The binder covers a surface of Halanaerobium ribosomal protein L7Ae/L30e/S12e/Gadd45 formed by a helix, neighboring strands and their loops, where lysines and other polar residues border a hydrophobic patch. All structures and binding effects described here are computed, not measured.

Target sequence: MLSDKSGADLLVGSRQSLKAIANNQVKMIFLAKDIDQPLKKEIFEAVNNNNIPFKIVKDKNELGRICGIDVSAASAVLLK

Starting minibinder, 73 residues: SEEDRAEMEEKLRINKDMYIDLHGIMIEMEEEELAAASSGRERREIRRLMRERKRSLRANYEVEVRRAREAYQ

Binder helix 1 runs across target Lys33, Lys40, Phe44 and Glu45, while helix 2 lies along target Asn49, Phe54 and Lys55. Each design is made from, and compared with, the best so far, termed the incumbent.

E64L replaces a helix 2 glutamate that only grazes target Phe54 and Lys55. The variant is predicted to bind far worse. It has no reliable pose, so contacts cannot explain the loss, although removing an acid may aggravate the repulsion between binder Arg67 and target Lys55.

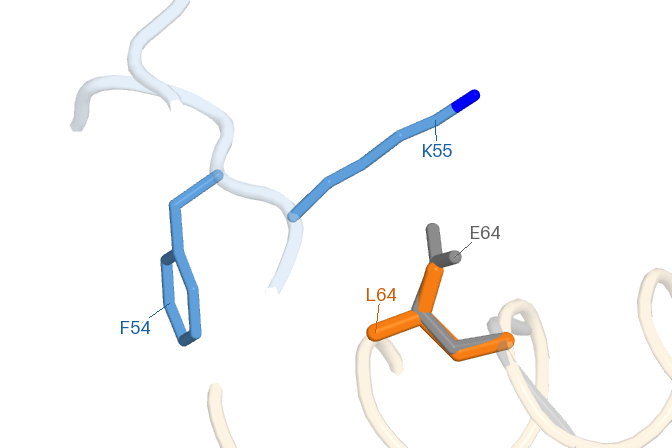
E64L laid onto the earlier pose beside target Phe54 and Lys55, with the old side chain gray, the new one orange and target residues blue. In every panel, a dashed line is a polar contact in that particular model; the text goes by what most predictions agree on, which may be fewer bonds.

S56A+R67E alters two helix 2 residues: Ser56, which has no persistent target contact, and Arg67, which sits near the like charge of target Lys55. When the pair is modeled, the complex is stabilized, and this design becomes the incumbent. Binder Glu67 and Glu64 both form salt bridges to Lys55, and binder Ile25 gains contact with target Phe44. Turning repulsion into attraction is the likely cause, though neither mutation is tested alone.

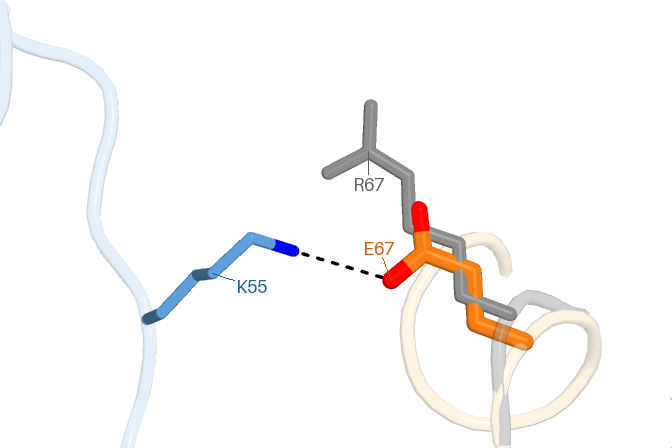
R67E beside target Lys55.

M29R changes a helix 1 methionine that rests against target Glu45. The model indicates a stronger interface, and the mutation is carried forward. Arg29 keeps that packing and adds a salt bridge to Glu45, which probably outweighs the loss of some contacts elsewhere, including a bridge from binder Glu28 to target Lys41.

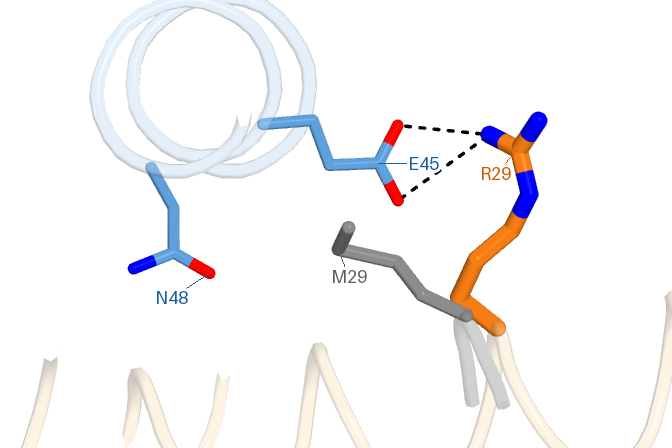
M29R with target Glu45 and Asn48.

M18N puts a short amide in place of the helix 1 methionine lying against target Lys33, Lys40 and Ile56. Predicted binding is down relative to the incumbent. Asn18 still touches Ile56 and hydrogen bonds to Lys40, but it leaves Lys33, and binder Leu22 and Ile25 lose their contact with Lys40. The hydrogen bond apparently does not repay the lost nonpolar packing.

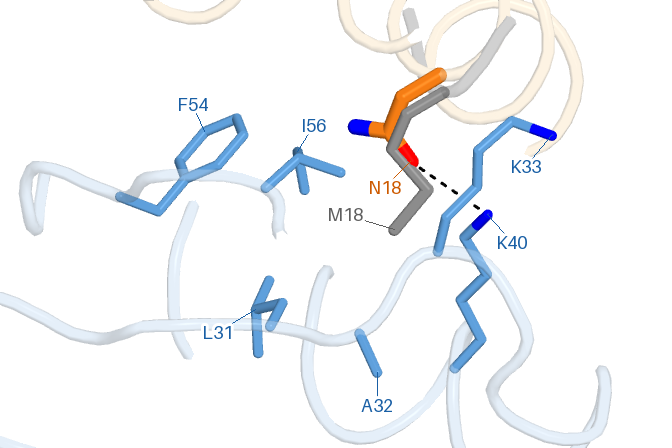
M18N among target Leu31, Lys33, Lys40 and Ile56.

E10R reverses the charge of a helix 1 residue in marginal contact with target Lys58. This variant is expected to bind worse. Arg10 finds no lasting partner, and the acid it replaces may offer a longer-range attraction to this lysine-rich edge of the target.

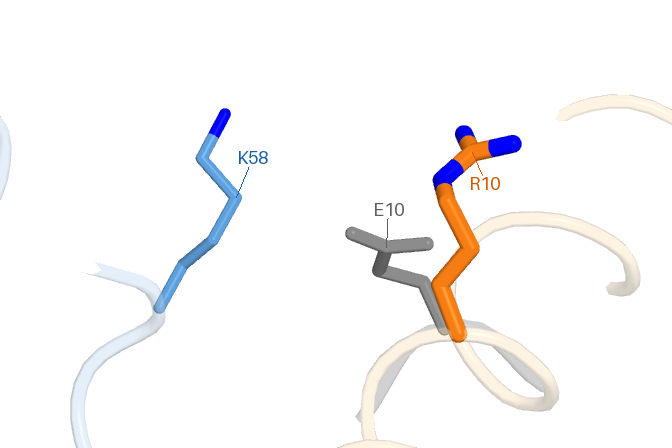
E10R near target Lys58.

R53I removes a helix 2 arginine that lies against target Asn48 and Asn49, making a backbone hydrogen bond with the former and also hydrogen bonding to the latter. On modeling, the complex is greatly destabilized. No dependable pose emerges, plausibly because isoleucine has neither the reach nor the side-chain donors to engage these asparagines.

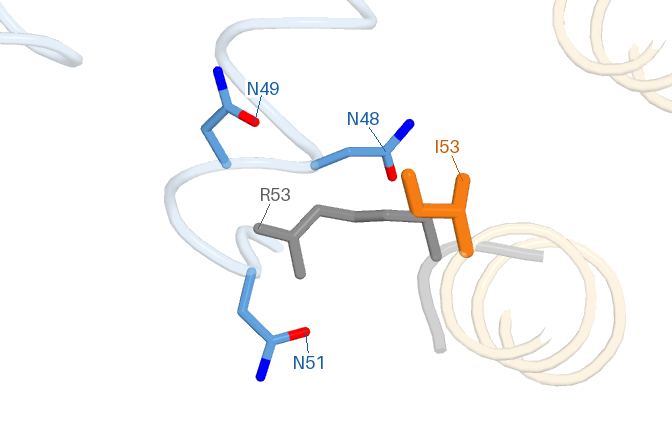
R53I with target Asn48, Asn49 and Asn51.

N15W+L22I changes two helix 1 residues: Asn15, which brushes target Ile56, and Leu22, which nestles among target Lys40, Phe44 and Phe54. According to the model, the interface is severely weakened. The binder cannot be placed with confidence. Either the bulky tryptophan or the β-branched isoleucine could disturb the fit.

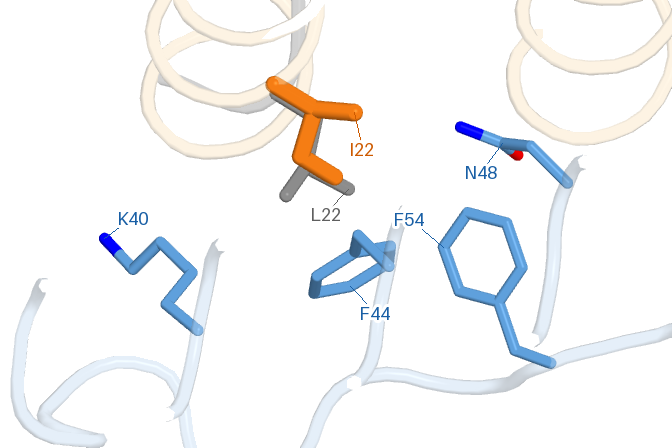
L22I among target Lys40, Phe44, Asn48 and Phe54.

R29M+A35R restores methionine in place of the arginine paired with target Glu45, and changes Ala35, a helix 1 residue without a regular target partner. Computed binding falls below that of the incumbent. Met29 touches Glu45 without a salt bridge, Arg35 stays unengaged, and binder Glu32 now lies near the like charge of Glu45. Losing the ion pair is the likelier cause, although the mutations are not separated.

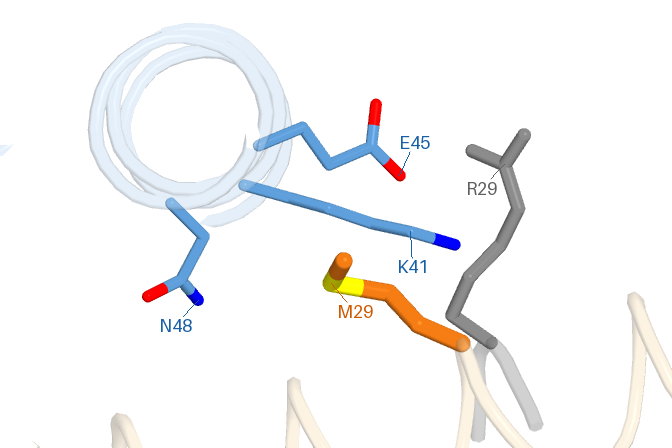
R29M with target Lys41, Glu45 and Asn48.

M18F+R29Y places aromatic rings at binder Met18, which contacts target Lys33, Lys40 and Ile56, and at binder Arg29, the partner of target Glu45. The variant is predicted to bind much worse. Without a credible pose the cause is uncertain, but a rigid ring may fit poorly where methionine can bend, and tyrosine cannot replace the positive charge.

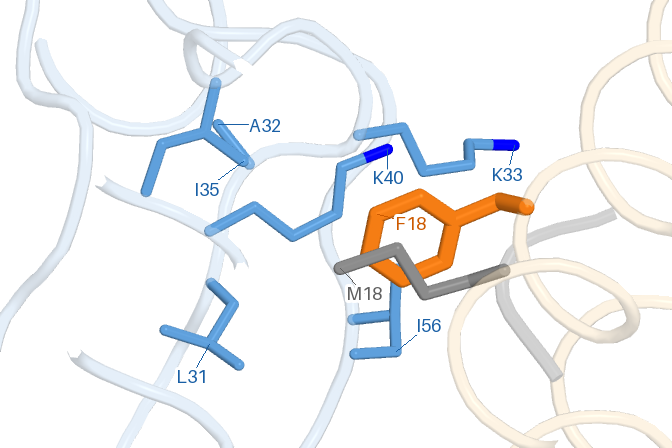
M18F among target Leu31, Lys33, Lys40 and Ile56.

R29E reverses the binder charge that pairs with target Glu45. The modeled complex is destabilized. Glu29 still lies against Glu45, so an attraction has presumably become a repulsion between two carboxylates.

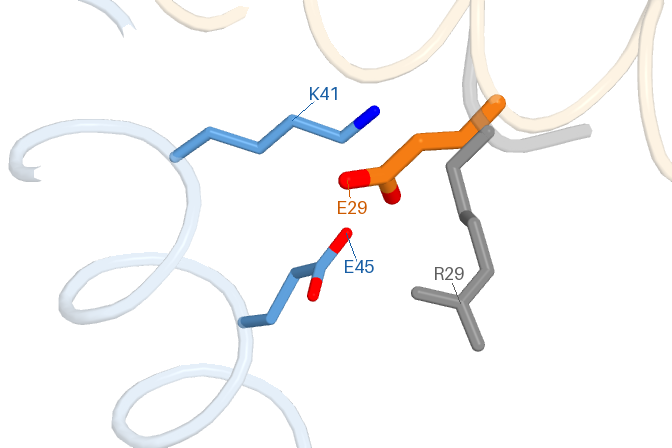
R29E beside target Lys41 and Glu45.

D21T replaces the helix 1 aspartate that forms a salt bridge with target Lys40. The model reports a much weaker interface and gives no trustworthy pose. That bridge may be an important anchor, and threonine's modest helix propensity could add to the cost.

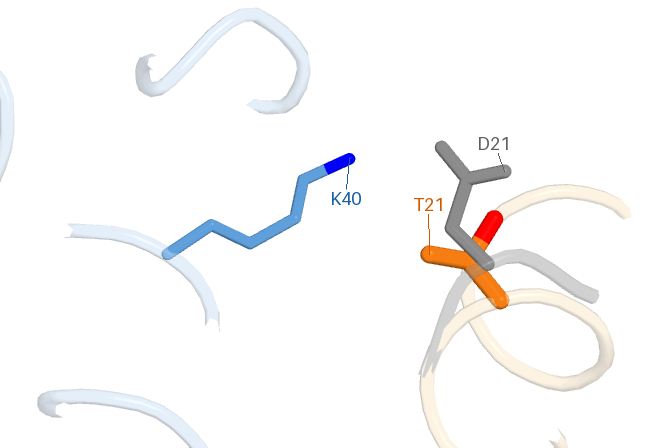
D21T beside target Lys40.

M26W enlarges a helix 1 residue that leans on target Phe44. Predicted binding is sharply down against the incumbent. Trp26 touches target Glu45 and Asn48 as well as Phe44, so the contacts alone do not explain the result. The indole may be too large to sit there without strain.

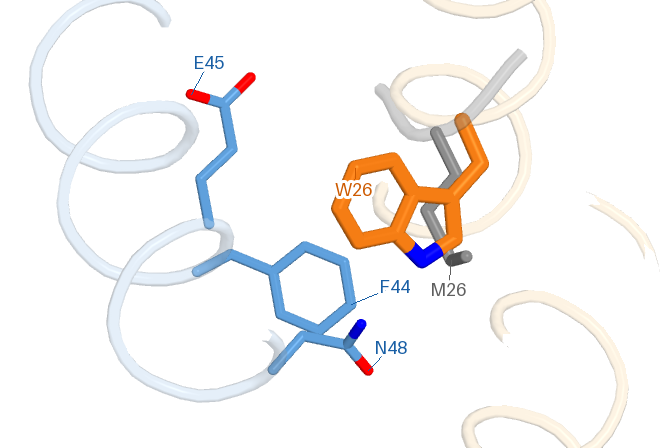
M26W with target Phe44, Glu45 and Asn48.

L22W+R53Q alters binder Leu22, seated against target Lys40, Phe44 and Phe54, and binder Arg53, which engages target Asn48 and Asn49. The variant is expected to bind far worse. Trp22 keeps both phenylalanines and reaches target Leu31 and Val47 but leaves Lys40, while Gln53 still hydrogen bonds to both asparagines. Binder Met18 loses target Lys40 and binder Leu57 loses target Phe44, suggesting that the indole displaces its neighbors, though the glutamine may share the blame.

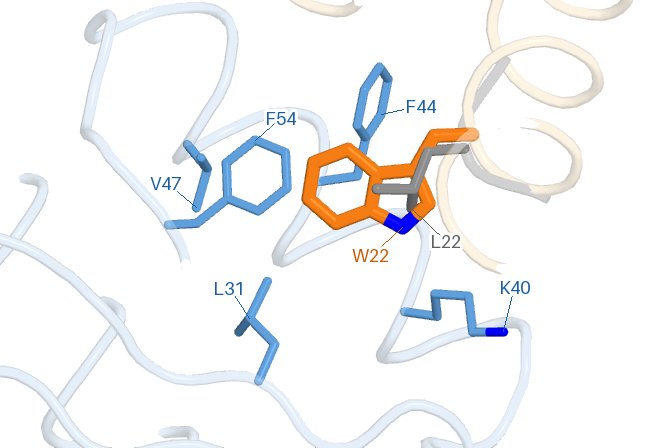
L22W among target Leu31, Lys40, Phe44, Val47 and Phe54.

E64L is now made in a background where binder Glu64 both lies against target Lys55 and forms a salt bridge with it. When it is modeled, the complex is stabilized, and this design becomes the incumbent. Leu64 retains the packing on Lys55, and binder Met18 gains contact with target Leu31. The contrast with the same mutation in the starting design may reflect binder Glu67, which now pairs with the lysine's charge and leaves leucine to cover its aliphatic stem.

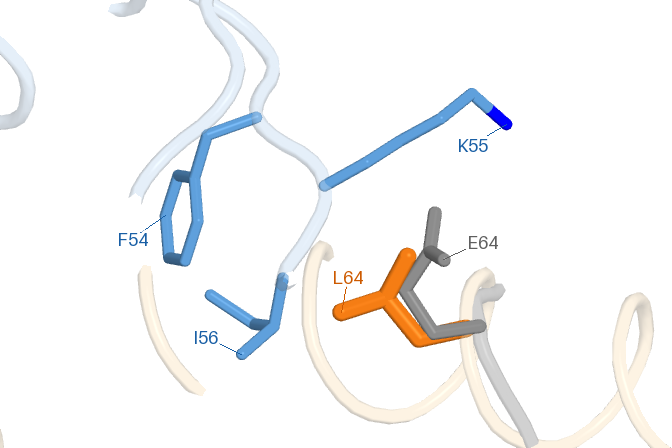
E64L with target Phe54, Lys55 and Ile56.

L22F substitutes a ring for the binder leucine that meets target Lys40, Phe44 and Phe54. The model indicates a weaker interface. Phe22 keeps these partners and adds target Leu31, but binder Met18 loses Leu31, and binder Arg53 loses its backbone hydrogen bond with target Asn48. Extra bulk here seems to come at the expense of other contacts.

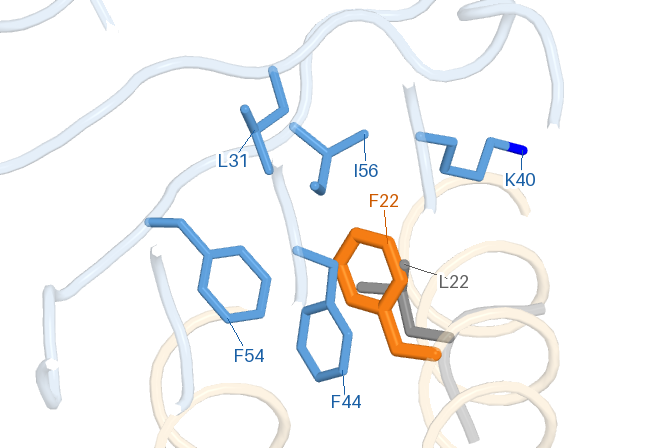
L22F among target Leu31, Lys40, Phe44 and Phe54.

R29E+A68I changes binder Arg29, now bridged to target Glu45 while close to target Lys41, and Ala68, a helix 2 residue with no sustained target contact. Computed binding is far below that of the incumbent. Glu29 presses against the like-charged Glu45, Ile68 finds no partner, and the backbone hydrogen bond between binder Arg53 and target Asn48 is lost. Repulsion probably contributes, as with R29E alone, but the share due to A68I is unknown.

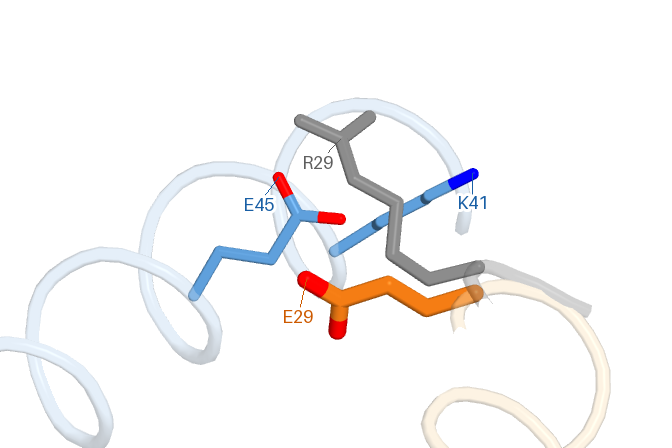
R29E with target Lys41 and Glu45.

I14D introduces an acid where a helix 1 isoleucine contacts target Lys33, Ile56 and Lys58. The variant is predicted to bind worse. Asp14 forms a salt bridge with Lys33 but gives up the other two partners, and binder Met18, Leu22 and Ile25 all lose their packing against target Lys40. The new ion pair appears to be worth less than the nonpolar contact it replaces.

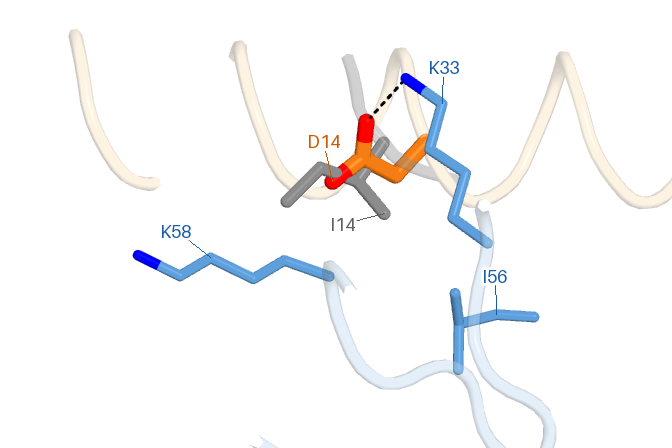
I14D with target Lys33, Ile56 and Lys58.

The best design overall carries M29R+S56A+E64L+R67E. Its interface is modeled with confidence, and it is predicted to bind far better than the starting design.

Final sequence: SEEDRAEMEEKLRINKDMYIDLHGIMIEREEEELAAASSGRERREIRRLMRERKRALRANYEVLVREAREAYQ

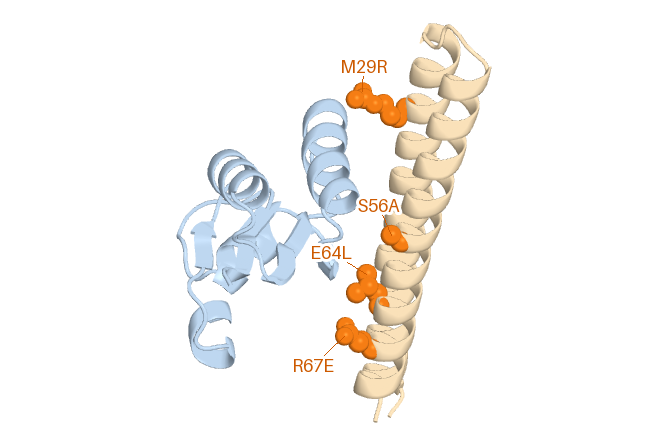
The final complex, with the target pale blue, the binder pale orange and side chains that differ from the start as orange spheres.

Against this target, the predictions favor a binder with a nonpolar face of moderate-sized side chains. Binder Ile14 and Met18 cover target Ile56 and nearby lysines, while binder Leu22, Met26 and Leu57 cover the patch formed by target Phe44 and Phe54. Around this core they favor complementary charges: binder acids at 21 and 67 for target Lys40 and Lys55, an acid at 10 near target Lys58, and arginine at 29 for target Glu45. Binder Asp17 and Glu32 also pair with target Lys33 and Lys41, although these two, like Leu57, are never varied. Binder position 53 suits a long hydrogen-bond donor for target Asn48 and Asn49, and leucine at 64 is favored only in the background that includes Glu67. The predictions disfavor aromatic bulk at binder positions 22 and 26, short polar residues at 14 and 18, an acid at 29, and removal of the polar anchors at 21 and 53.